The target was a histidine kinase from Peribacillus deserti, and the sequence used may cover just one domain of it. The site lay across several strands and their adjoining loops, with a little helix at the edge.

Target sequence: MNNKLFIIISIFLVLTGGCTDKTVIHKRDTDYSSVEPHTLSGKEKNLLQLTTIEPSELLVYNVHLIKEHKVNVKVDYYKNKELKQTFINMTSSLKKGDSLISAGFDNLPGDPQNKRIWFAAMGGAKGSTVESMDINKGTASSIISINDKKELLHDKYTVIGVYIQNSFETDLHTVTLENEHSLDTILKENENVYMISFRIKGS

Starting binder, a 116-residue nanobody: QVQLQESGGGLVQPGGSLRLSCAASGDTFRIKIMGWYRQSPGKQRELVATIIRVFGMDHVYSVKGRFTISRENAKNAWYLQMNSLKPEDTGVYYCHAVLRGNTVSWGQGTQVTVSS

The two are predicted to dock like this:
Amino acid sequence: MNNKLFIIISIFLVLTGGCTDKTVIHKRDTDYSSVEPHTLSGKEKNLLQLTTIEPSELLVYNVHLIKEHKVNVKVDYYKNKELKQTFINMTSSLKKGDSLISAGFDNLPGDPQNKRIWFAAMGGAKGSTVESMDINKGTASSIISINDKKELLHDKYTVIGVYIQNSFETDLHTVTLENEHSLDTILKENENVYMISFRIKGS
Amino acid sequence: QVQLQESGGGLVQPGGSLRLSCAASGDTFRIKIMGWYRQSPGKQRELVATIIRVFGMDHVYSVKGRFTISRENAKNAWYLQMNSLKPEDTGVYYCHAVLRGNTVSWGQGTQVTVSS
């Protein structure tokens, strides 16, 4: 009994991610800076409806910093894989610990050119821009967000969300935001791609 | 339901300034977007400036740095300050509001004419 249990315990302590996995030793939340999705609760949504107007699309993220940094959020527009415009490019300082950031858009109903207002907020900083493109052909759209916590590296953009819009619903090509291959696939296979990305700036 | 009334248009020389006002009445607590559009002769109506509220914070956009949108909550009003006006700014200026549920309201328009 003890020898079999000891062998099992030794394997469990050393190689526990083997056949059934999920016993992988994880970094602690305080060991690295990270970003993860923040899903609005029912209470948070209700509060928005009582105190403000909910935008058409809103993505909220929790950013955890192990120390104070300057940070940047971008919204880049690609058409047929080509970068056409950066709508948002906003830098602010965030203190050590947890901060909420947001990015999204609202539609401009009644606008003859079907414009959207793109926005982002982090800390006390906020930015917005109005798109000037005519995207009135087709109604197919989707939003893809990171689905788990991602480590933030210095001076490297992390794509945290992607909005896509194509002429037809059958043309929507979505994958999870896991790696650079997934981003390349999204860009190659979708007509209009709006990338939301976040970076810890150096120094 | 929201009703919008513009004021402050008129004739101004190039380089001059005007301040347009939009007064809102009715169900003003539901306004999520406040804006200004203009229609120049022979062109489509185009966005000039807007304020959008997200999470109780205002996001401000203006097409030109010479134009500034602002609001005054106590009066349910928003304003367009237009500086260094040029003849190309001539047109009819409309205030614009979008409510929750995407209901749109327009003002009747106010003429701005920039001419020597």
């Amino acid at each position: 009994m003890n020898n079999k249990l000891f062998i099992i315990i030794s394997i469990f302590l050393v190689l526990t991610g083997g056949c059934t996995d999920k016993t992988v030793i994880h970094k602690r939340d305080t060991d690295y800076s990270s970003v993860e999705p923040h899903t609005l609760s029912g209470k948070e949504k209700n509060l928005l409806q009582l105190t403000t107007i909910e935008p058409s699309e809103l993505l909220v993220y929790n950013v955890h910093l192990i120390k104070e940094h300057k940070v940047n959020v971008k919204v880049d527009y690609y058409k047929n894989k080509e970068l056409k415009q950066t709508f948002i490019n906003m830098t602010s300082s965030l203190k050590k610990g947890d901060s909420l950031i947001s990015a999204g858009f609202d539609n401009l109903p009644g606008d003859p050119q079907n414009k959207r207002i793109w926005f982002a907020a982090m800390g006390g900083a906020k930015g917005s821009t109005v798109e000037s493109m005519d995207i009135n052909k087709g109604t197919a759209s989707s939003i893809i967000s990171i689905n788990d916590k991602k480590e933030l590296l210095h001076d490297k953009y992390t794509v945290i969300g992607v909005y896509i819009q194509n002429s037809f619903e059958t043309d929507l090509h979505t994958v999870t935001l896991e790696n650079e291959h997934s981003l390349d696939t999204i860009l190659k296979e979708n007509e209009n791609v709006y990338m939301i990305s976040f970076r810890i700036k150096g120094s | 339901q929201v009703q919008l009334q513009e004021s402050g248009g008129g004739l101004v020389q190039p380089g001059g300034s005007l301040r347009l006002s939009c007064a809102a009445s009715g169900d003003t607590f539901r306004i999520k977007i406040m804006g200004w559009y203009r229609q120049s002769p022979g062109k489509q109506r185009e966005l000039v400036a807007t304020i959008i509220r997200v999470f109780g914070m205002d996001h401000v956009y203006s097409v030109k740095g010479r134009f500034t949108i602002s609001r005054e909550n106590a009066k349910n009003a928003w304003y367009l300050q237009m500086n260094s006006l040029k003849p190309e700014d001539t047109g009819v200026y409309y205030c614009h509001a979008v409510l929750r549920g995407n209901t749109v309201s327009w003002g009747q328009g106010t003429q701005v004419t920039v001419s020597s």

Residues are numbered sequentially along each chain, not by an antibody scheme. Every structure and binding outcome here was a computed prediction, with no affinity measurement behind it. A script chose replacements in the binder, and each candidate was compared with its parent, the best design up to that point.

## Candidate 1

Replacing R with N at position 30, I with Y at 33 and D with S at 58 was predicted to boost binding. The starting nanobody had no reliable placement on the target. Now its Y33, in CDR1, hydrogen-bonded to target D106 and lay against D106, L108 and I117, a mixed patch suited to a ring with a hydroxyl. Binder N30 and S58 made no lasting contact, though no replacement could be credited alone. This candidate became the parent.

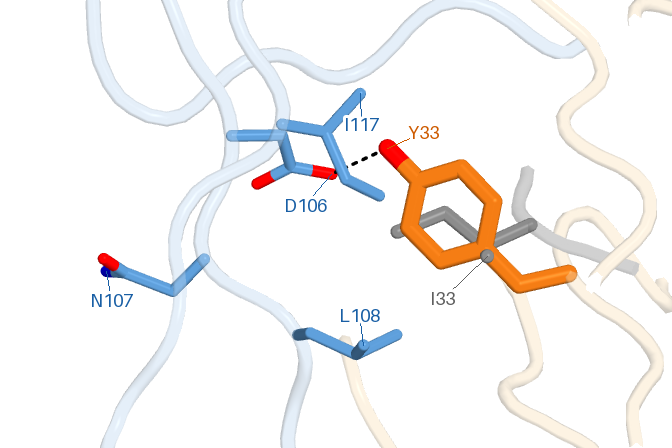
I to Y at position 33 near target D106, L108 and I117, with the old side chain gray, the new one orange and target residues blue. Dashes in these pictures mark polar contacts in a single prediction; the discussion ignores those that don't recur across predictions.

## Candidate 2

In CDR2, V to G at position 54 and M to P at 57 were together predicted to boost binding. The binder gave up V54's packing on target F119 and M57's on K126, while G54 took over from F55 in making a backbone hydrogen bond to K126. Binder F55 gained target G127 and S128, and S58 bonded to the backbone of V130. Flexible glycine and rigid proline may have reshaped the loop to fit this strand. Both were carried forward.

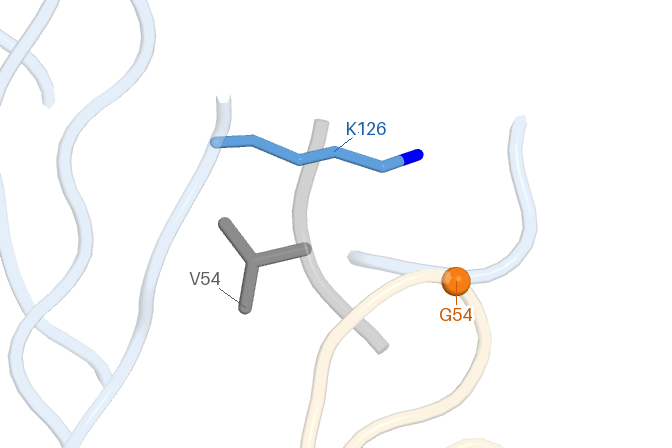
V to G at position 54 beside target K126, with the old binder laid onto the new pose.

## Candidate 3

A predicted boost in binding came from R to K at position 53 with F to Y at 55. Binder R53 had rested on target T52, which K53 only grazed. Binder Y55 covered the same target residues as the phenylalanine had: F119, K126, G127 and S128. The contacts did not explain the gain. This candidate became the parent.

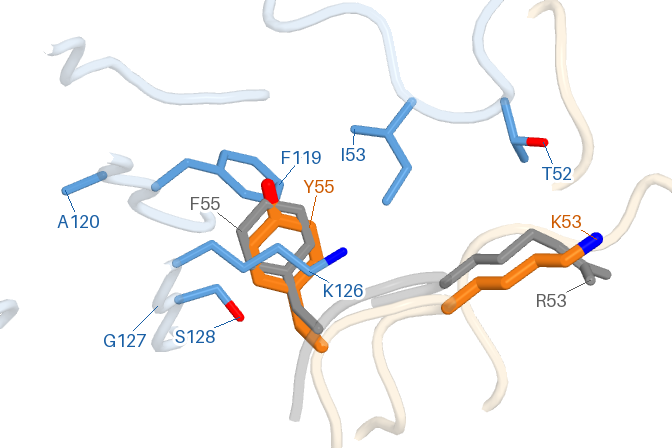
F to Y at position 55 and R to K at 53, with target T52, F119 and K126 to S128.

## Candidate 4

G to P at position 54, with N to H at 102, was predicted to diminish binding sharply. Binder P54 kept the backbone bond to target K126 and added packing on I53, while H102, in CDR3, still lay on target P109. However, binder Y55 left target G127, and S58 lost its hydrogen bond to T129. Proline may have restricted a loop that needed glycine's freedom. The parent stayed.

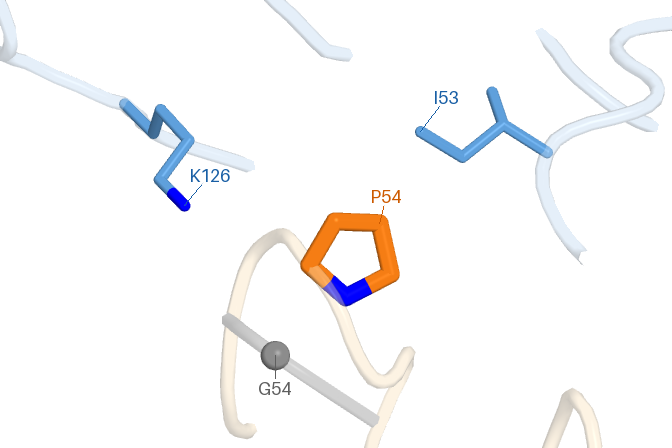
G to P at position 54, with target I53 and K126.

## Candidate 5

The replacements T to S at position 50, S to D at 58 and V to L at 98 were predicted to diminish binding greatly. No dependable pose remained. In the parent, binder T50 had skimmed target V130, V98 had rested on P109, and S58 had hydrogen-bonded to T129 and the V130 backbone. A charged aspartate may have fitted poorly in that close approach, but the cause was not isolated. None was kept.

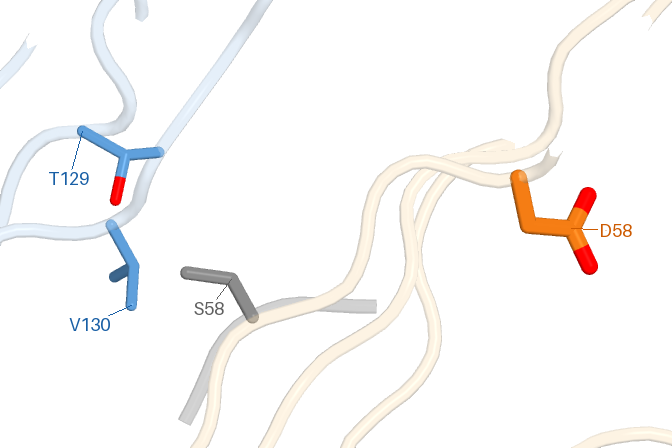
S to D at position 58 near target T129 and V130, with the candidate laid onto the parent's pose.

## Candidate 6

Y to V at position 55 and R to Y at 100 were predicted to diminish binding. Where the binder's tyrosine had spanned target F119 and K126 to S128, the short valine reached only S128, and neighbouring G54 lost its bond to K126. Binder position 100 shifted from target T52 to I53. The missing ring at 55 was a plausible cost, and the parent was retained.

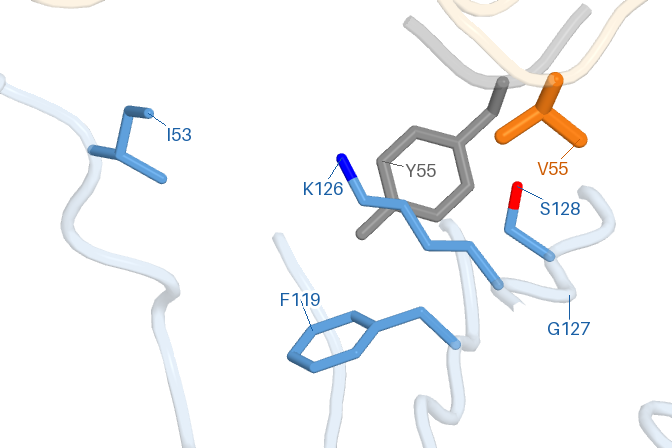
Y to V at position 55, with target F119, K126, G127 and S128.

## Candidate 7

Predicted binding was greatly diminished by I to R at position 52 with Y to F at 55. Binder I52 had packed against target I117 and F119, whereas arginine kept only F119 and brought a charge to a nonpolar surface. Binder F55 held target F119 and K126 but not G127 or S128, and S58 traded its bonds to T129 and V130 for one to S128. The arginine was a likely contributor, and neither replacement was kept.

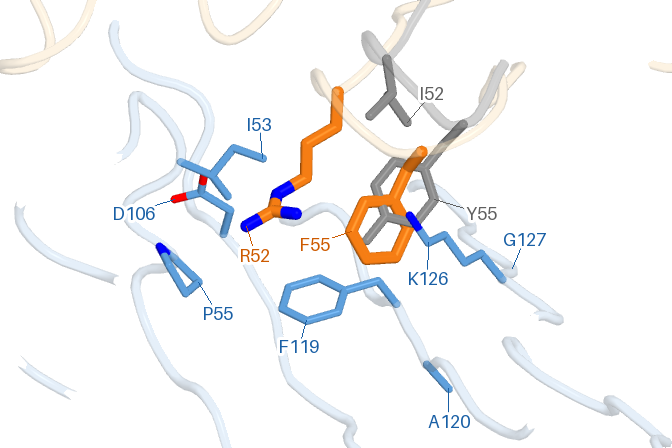
Y to F at position 55 and I to R at 52, near target D106, F119 and K126.

## Candidate 8

Pairing Y to F at position 55 with S to D at 58 was predicted to diminish binding steeply. Binder F55 preserved the tyrosine's contacts. Binder D58 still bonded to the backbone of target V130, but lost both the hydrogen bond and the packing with T129. That pointed toward the aspartate, although the missing tyrosine hydroxyl could also have mattered. The parent stood.

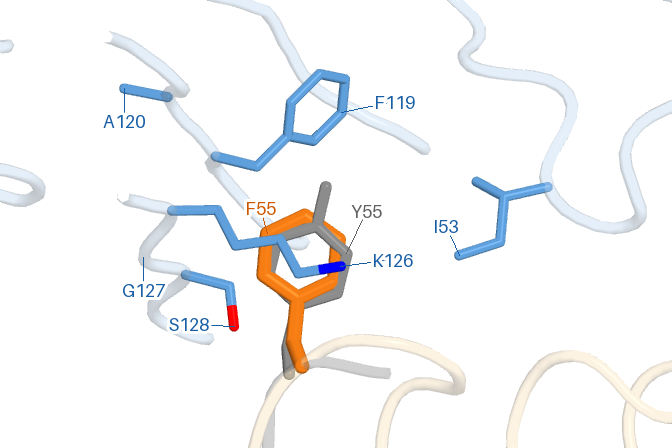
Y to F at position 55, with target F119, K126, G127 and S128.

## Candidate 9

Y to N at position 33, S to Y at 58 and N to Y at 102 were predicted to diminish binding severely. The binder could no longer be placed with confidence. Its Y33 had covered target D106, L108, P109 and I117, a largely nonpolar patch that asparagine would fill poorly. Tyrosines may also have crowded target T129 and V130 from binder position 58, or P109 from 102. All were discarded.

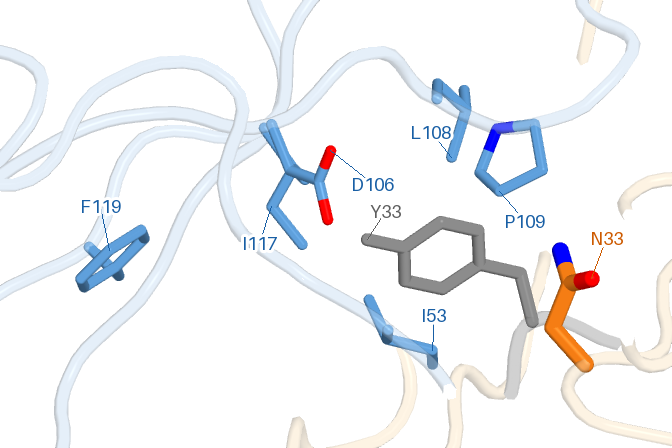
Y to N at position 33, with target D106, L108, P109 and I117.

## Candidate 10

With S to L at position 58 and N to M at 102, binding was predicted to diminish greatly. Binder L58 packed on target I117 and T129 but lacked serine's hydrogen bonds to T129 and V130. Binder M102 stayed on target P109, while Y33 lost that residue and H96 lost L108. Nonpolar bulk at 58 apparently could not substitute for a small polar group. The parent was unchanged.

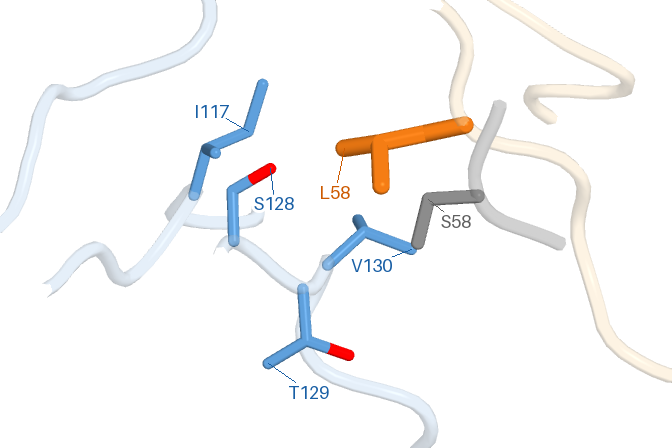
S to L at position 58, with target I117, T129 and V130.

## Candidate 11

T to N at position 50, G to T at 54 and H to Y at 96 were predicted to diminish binding strongly. Binder N50 made only glancing contacts, T54 kept the bond to target K126 and added I53, and Y96 reproduced histidine's contacts with L108 and P109. Elsewhere, binder Y33 left target P109 and L47 left L108. These shifts did not clearly explain so large a loss. The candidate was dropped.

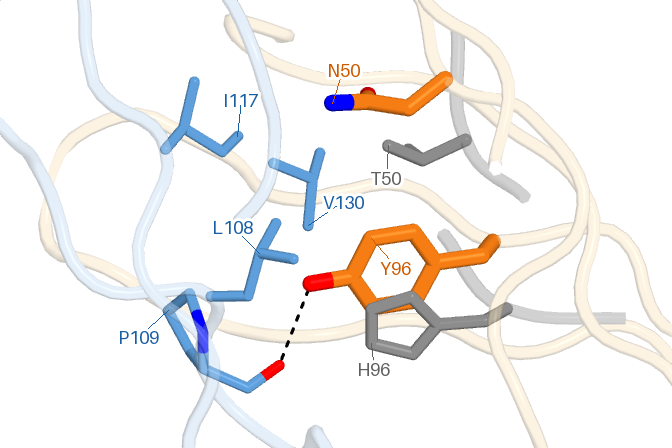
H to Y at position 96 and T to N at 50, with target L108, P109, I117 and V130.

## Candidate 12

In CDR1, K to N at position 32 and Y to M at 33 were predicted to diminish binding greatly. Neutral binder N32 bonded to the backbone of target T52 but could not replace lysine's salt bridge to D106. Binder M33 retained only target L108 from the tyrosine's patch. Leaving the acidic D106 without either partner probably hurt. The parent remained.

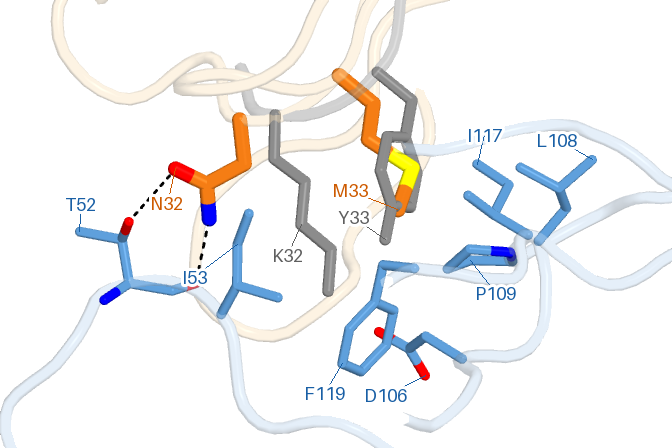
Y to M at position 33 and K to N at 32, near target T52, D106 and L108.

## Candidate 13

Y to I at position 33 and I to L at 52 were predicted to boost binding. Binder I33, the starting residue, packed on target D106, L108 and I117 without tyrosine's hydrogen bond, so that bond was dispensable here. Binder L52 kept target I117 and F119. Nearby, binder T50 gained target L108 and I117 and K32 bonded to the E54 backbone, although Y55 left G127 and S128. The aliphatic pair may have let the nonpolar surfaces fit better. This candidate became the parent.

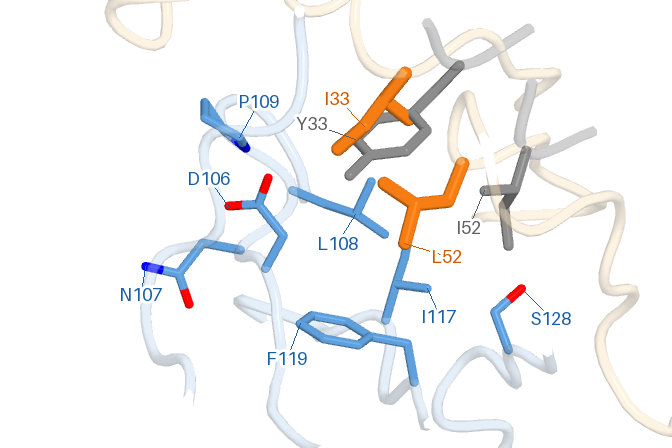
Y to I at position 33 and I to L at 52, with target D106, L108, I117 and F119.

## Candidate 14

S to T at position 58 with L to A at 99 was predicted to diminish binding. Binder T58 matched serine's contacts with target T129 and V130, and A99 lost only a faint touch on E54. Binder T50 slipped off target L108, but the contacts offered no clear cause. Neither replacement was carried forward.

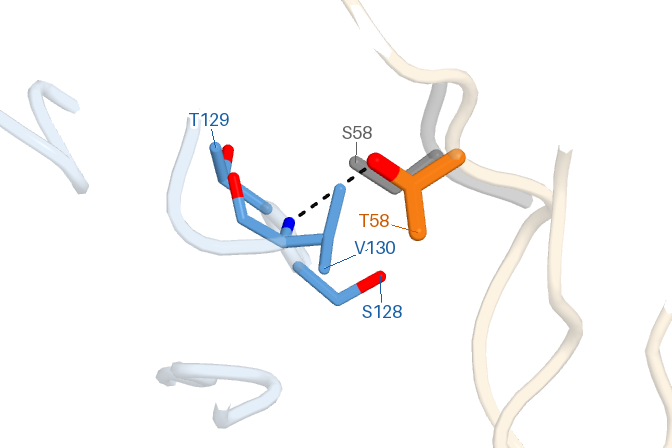
S to T at position 58, with target S128, T129 and V130.

## Candidate 15

Binding was predicted to diminish with Y to I at position 55 and L to Y at 99. Binder I55 kept target F119 and exchanged K126 for G127 and S128, while G56 lost its backbone bond to S128. Binder Y99 found no steady partner. As with valine, a branched side chain at 55 may have fitted less well than a flat ring. The parent was kept.

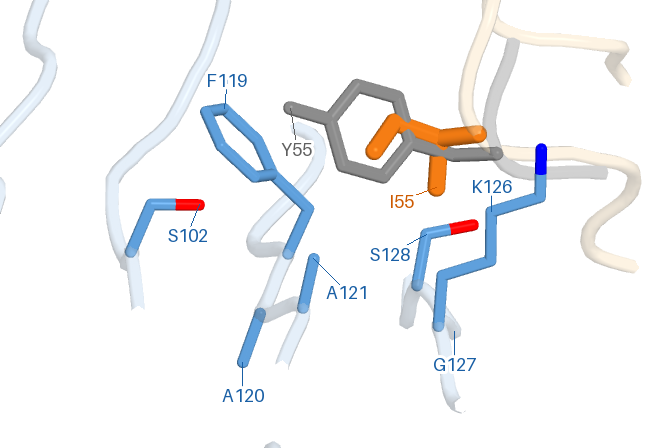
Y to I at position 55, with target F119, K126, G127 and S128.

## Candidate 16

K to N at position 53 and V to Y at 98 were predicted to diminish binding sharply. Binder position 53 lost only a marginal contact with target T52, and Y98 lay on P109 as valine had. Yet binder K32 lost its salt bridge to target E54, and L47 and T50 both left L108. The larger ring may have displaced the binder. The candidate was set aside.

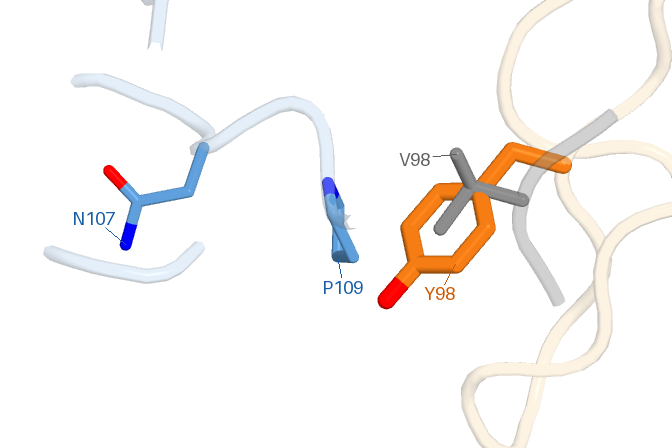
V to Y at position 98, with target N107 and P109.

## Candidate 17

I to Y at position 33, L to S at 52 and P to K at 57 were predicted to diminish binding greatly. No trustworthy pose emerged. Tyrosine at 33 had been accommodated before, and binder P57 had only brushed target S128. Suspicion therefore fell on serine, too small and polar to cover target I117 and F119 as leucine had, though removing proline could also have loosened the loop. The parent stayed.

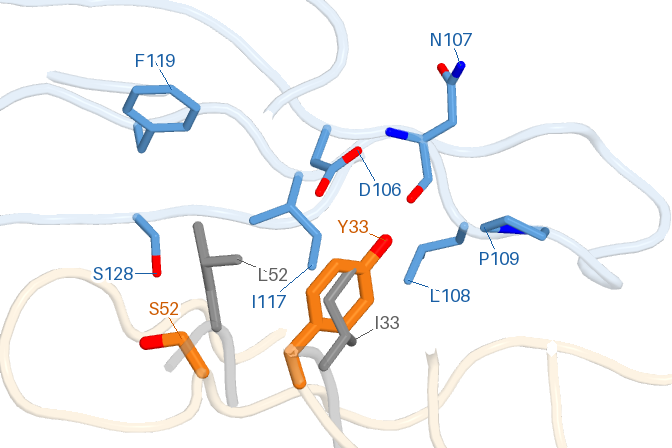
I to Y at position 33 and L to S at 52 near target L108, I117 and F119, with the candidate laid onto the parent's pose.

## Candidate 18

Y to F at position 55 and R to A at 100 were predicted to diminish binding. Binder F55 kept target F119 and K126 and added G127 and S128. Binder A100 still touched target T52 but lost arginine's hydrogen bonds to the Q49 and T51 backbones, and K32 and G101 lost their salt bridge and backbone bond, respectively, to target E54. Those polar losses probably outweighed the extra packing. Neither replacement was kept.

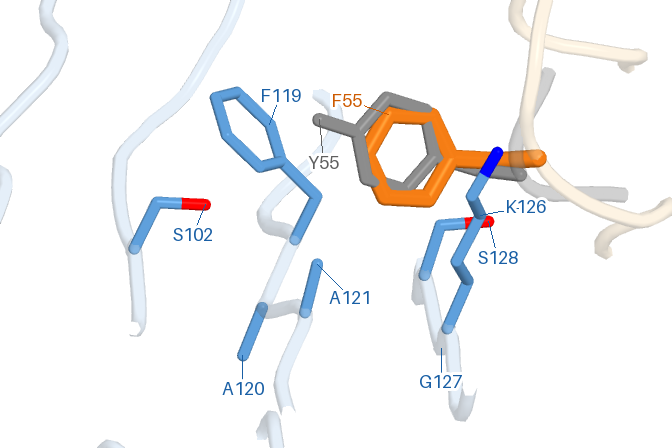
Y to F at position 55, with target F119, K126, G127 and S128.

## What the predictions favored

Candidate 13 was the best overall, with a confidently modelled interface and a large predicted boost in binding over the start.

Final sequence: QVQLQESGGGLVQPGGSLRLSCAASGDTFNIKIMGWYRQSPGKQRELVATILKGYGPSHVYSVKGRFTISRENAKNAWYLQMNSLKPEDTGVYYCHAVLRGNTVSWGQGTQVTVSS

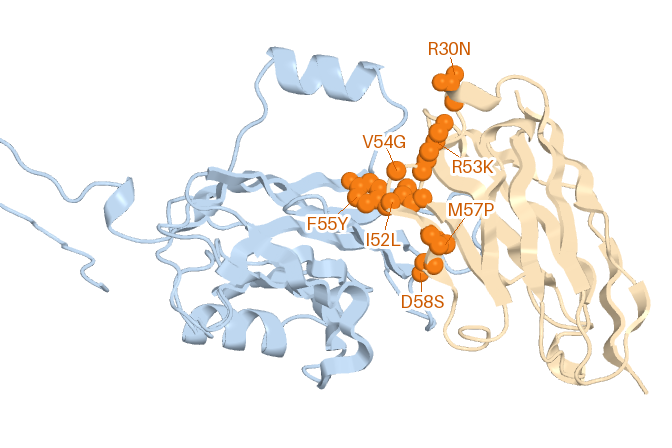
The final complex, with the target pale blue, the binder pale orange and side chains that differ from the start as orange spheres.

Because replacements always came in groups, preferences at single positions remained inferences. The predictions favored covering target L108, I117, F119 and V130 with binder I33, L47, T50 and L52, and setting a ring, preferably tyrosine, at binder position 55 against target F119 and K126. They favored glycine at binder position 54 and serine at 58, keeping CDR2 close to the target strand from K126 to V130.

Around that core, binder K32 supplied a positive charge for target E54 and D106, and R100 donated hydrogen bonds to the Q49 and T51 backbones. Binder H96, V98, N102 and V104 met target P109, while framework Y37, Y61 and W106 reached target D111, S132 and G110, respectively.

The changes to avoid, going by the predictions, were polar or charged residues at binder position 52, asparagine or methionine at 33, loss of the ring at 55, loss of the positive charges at 32 and 100, and larger side chains at 54, 58, 98 or 102.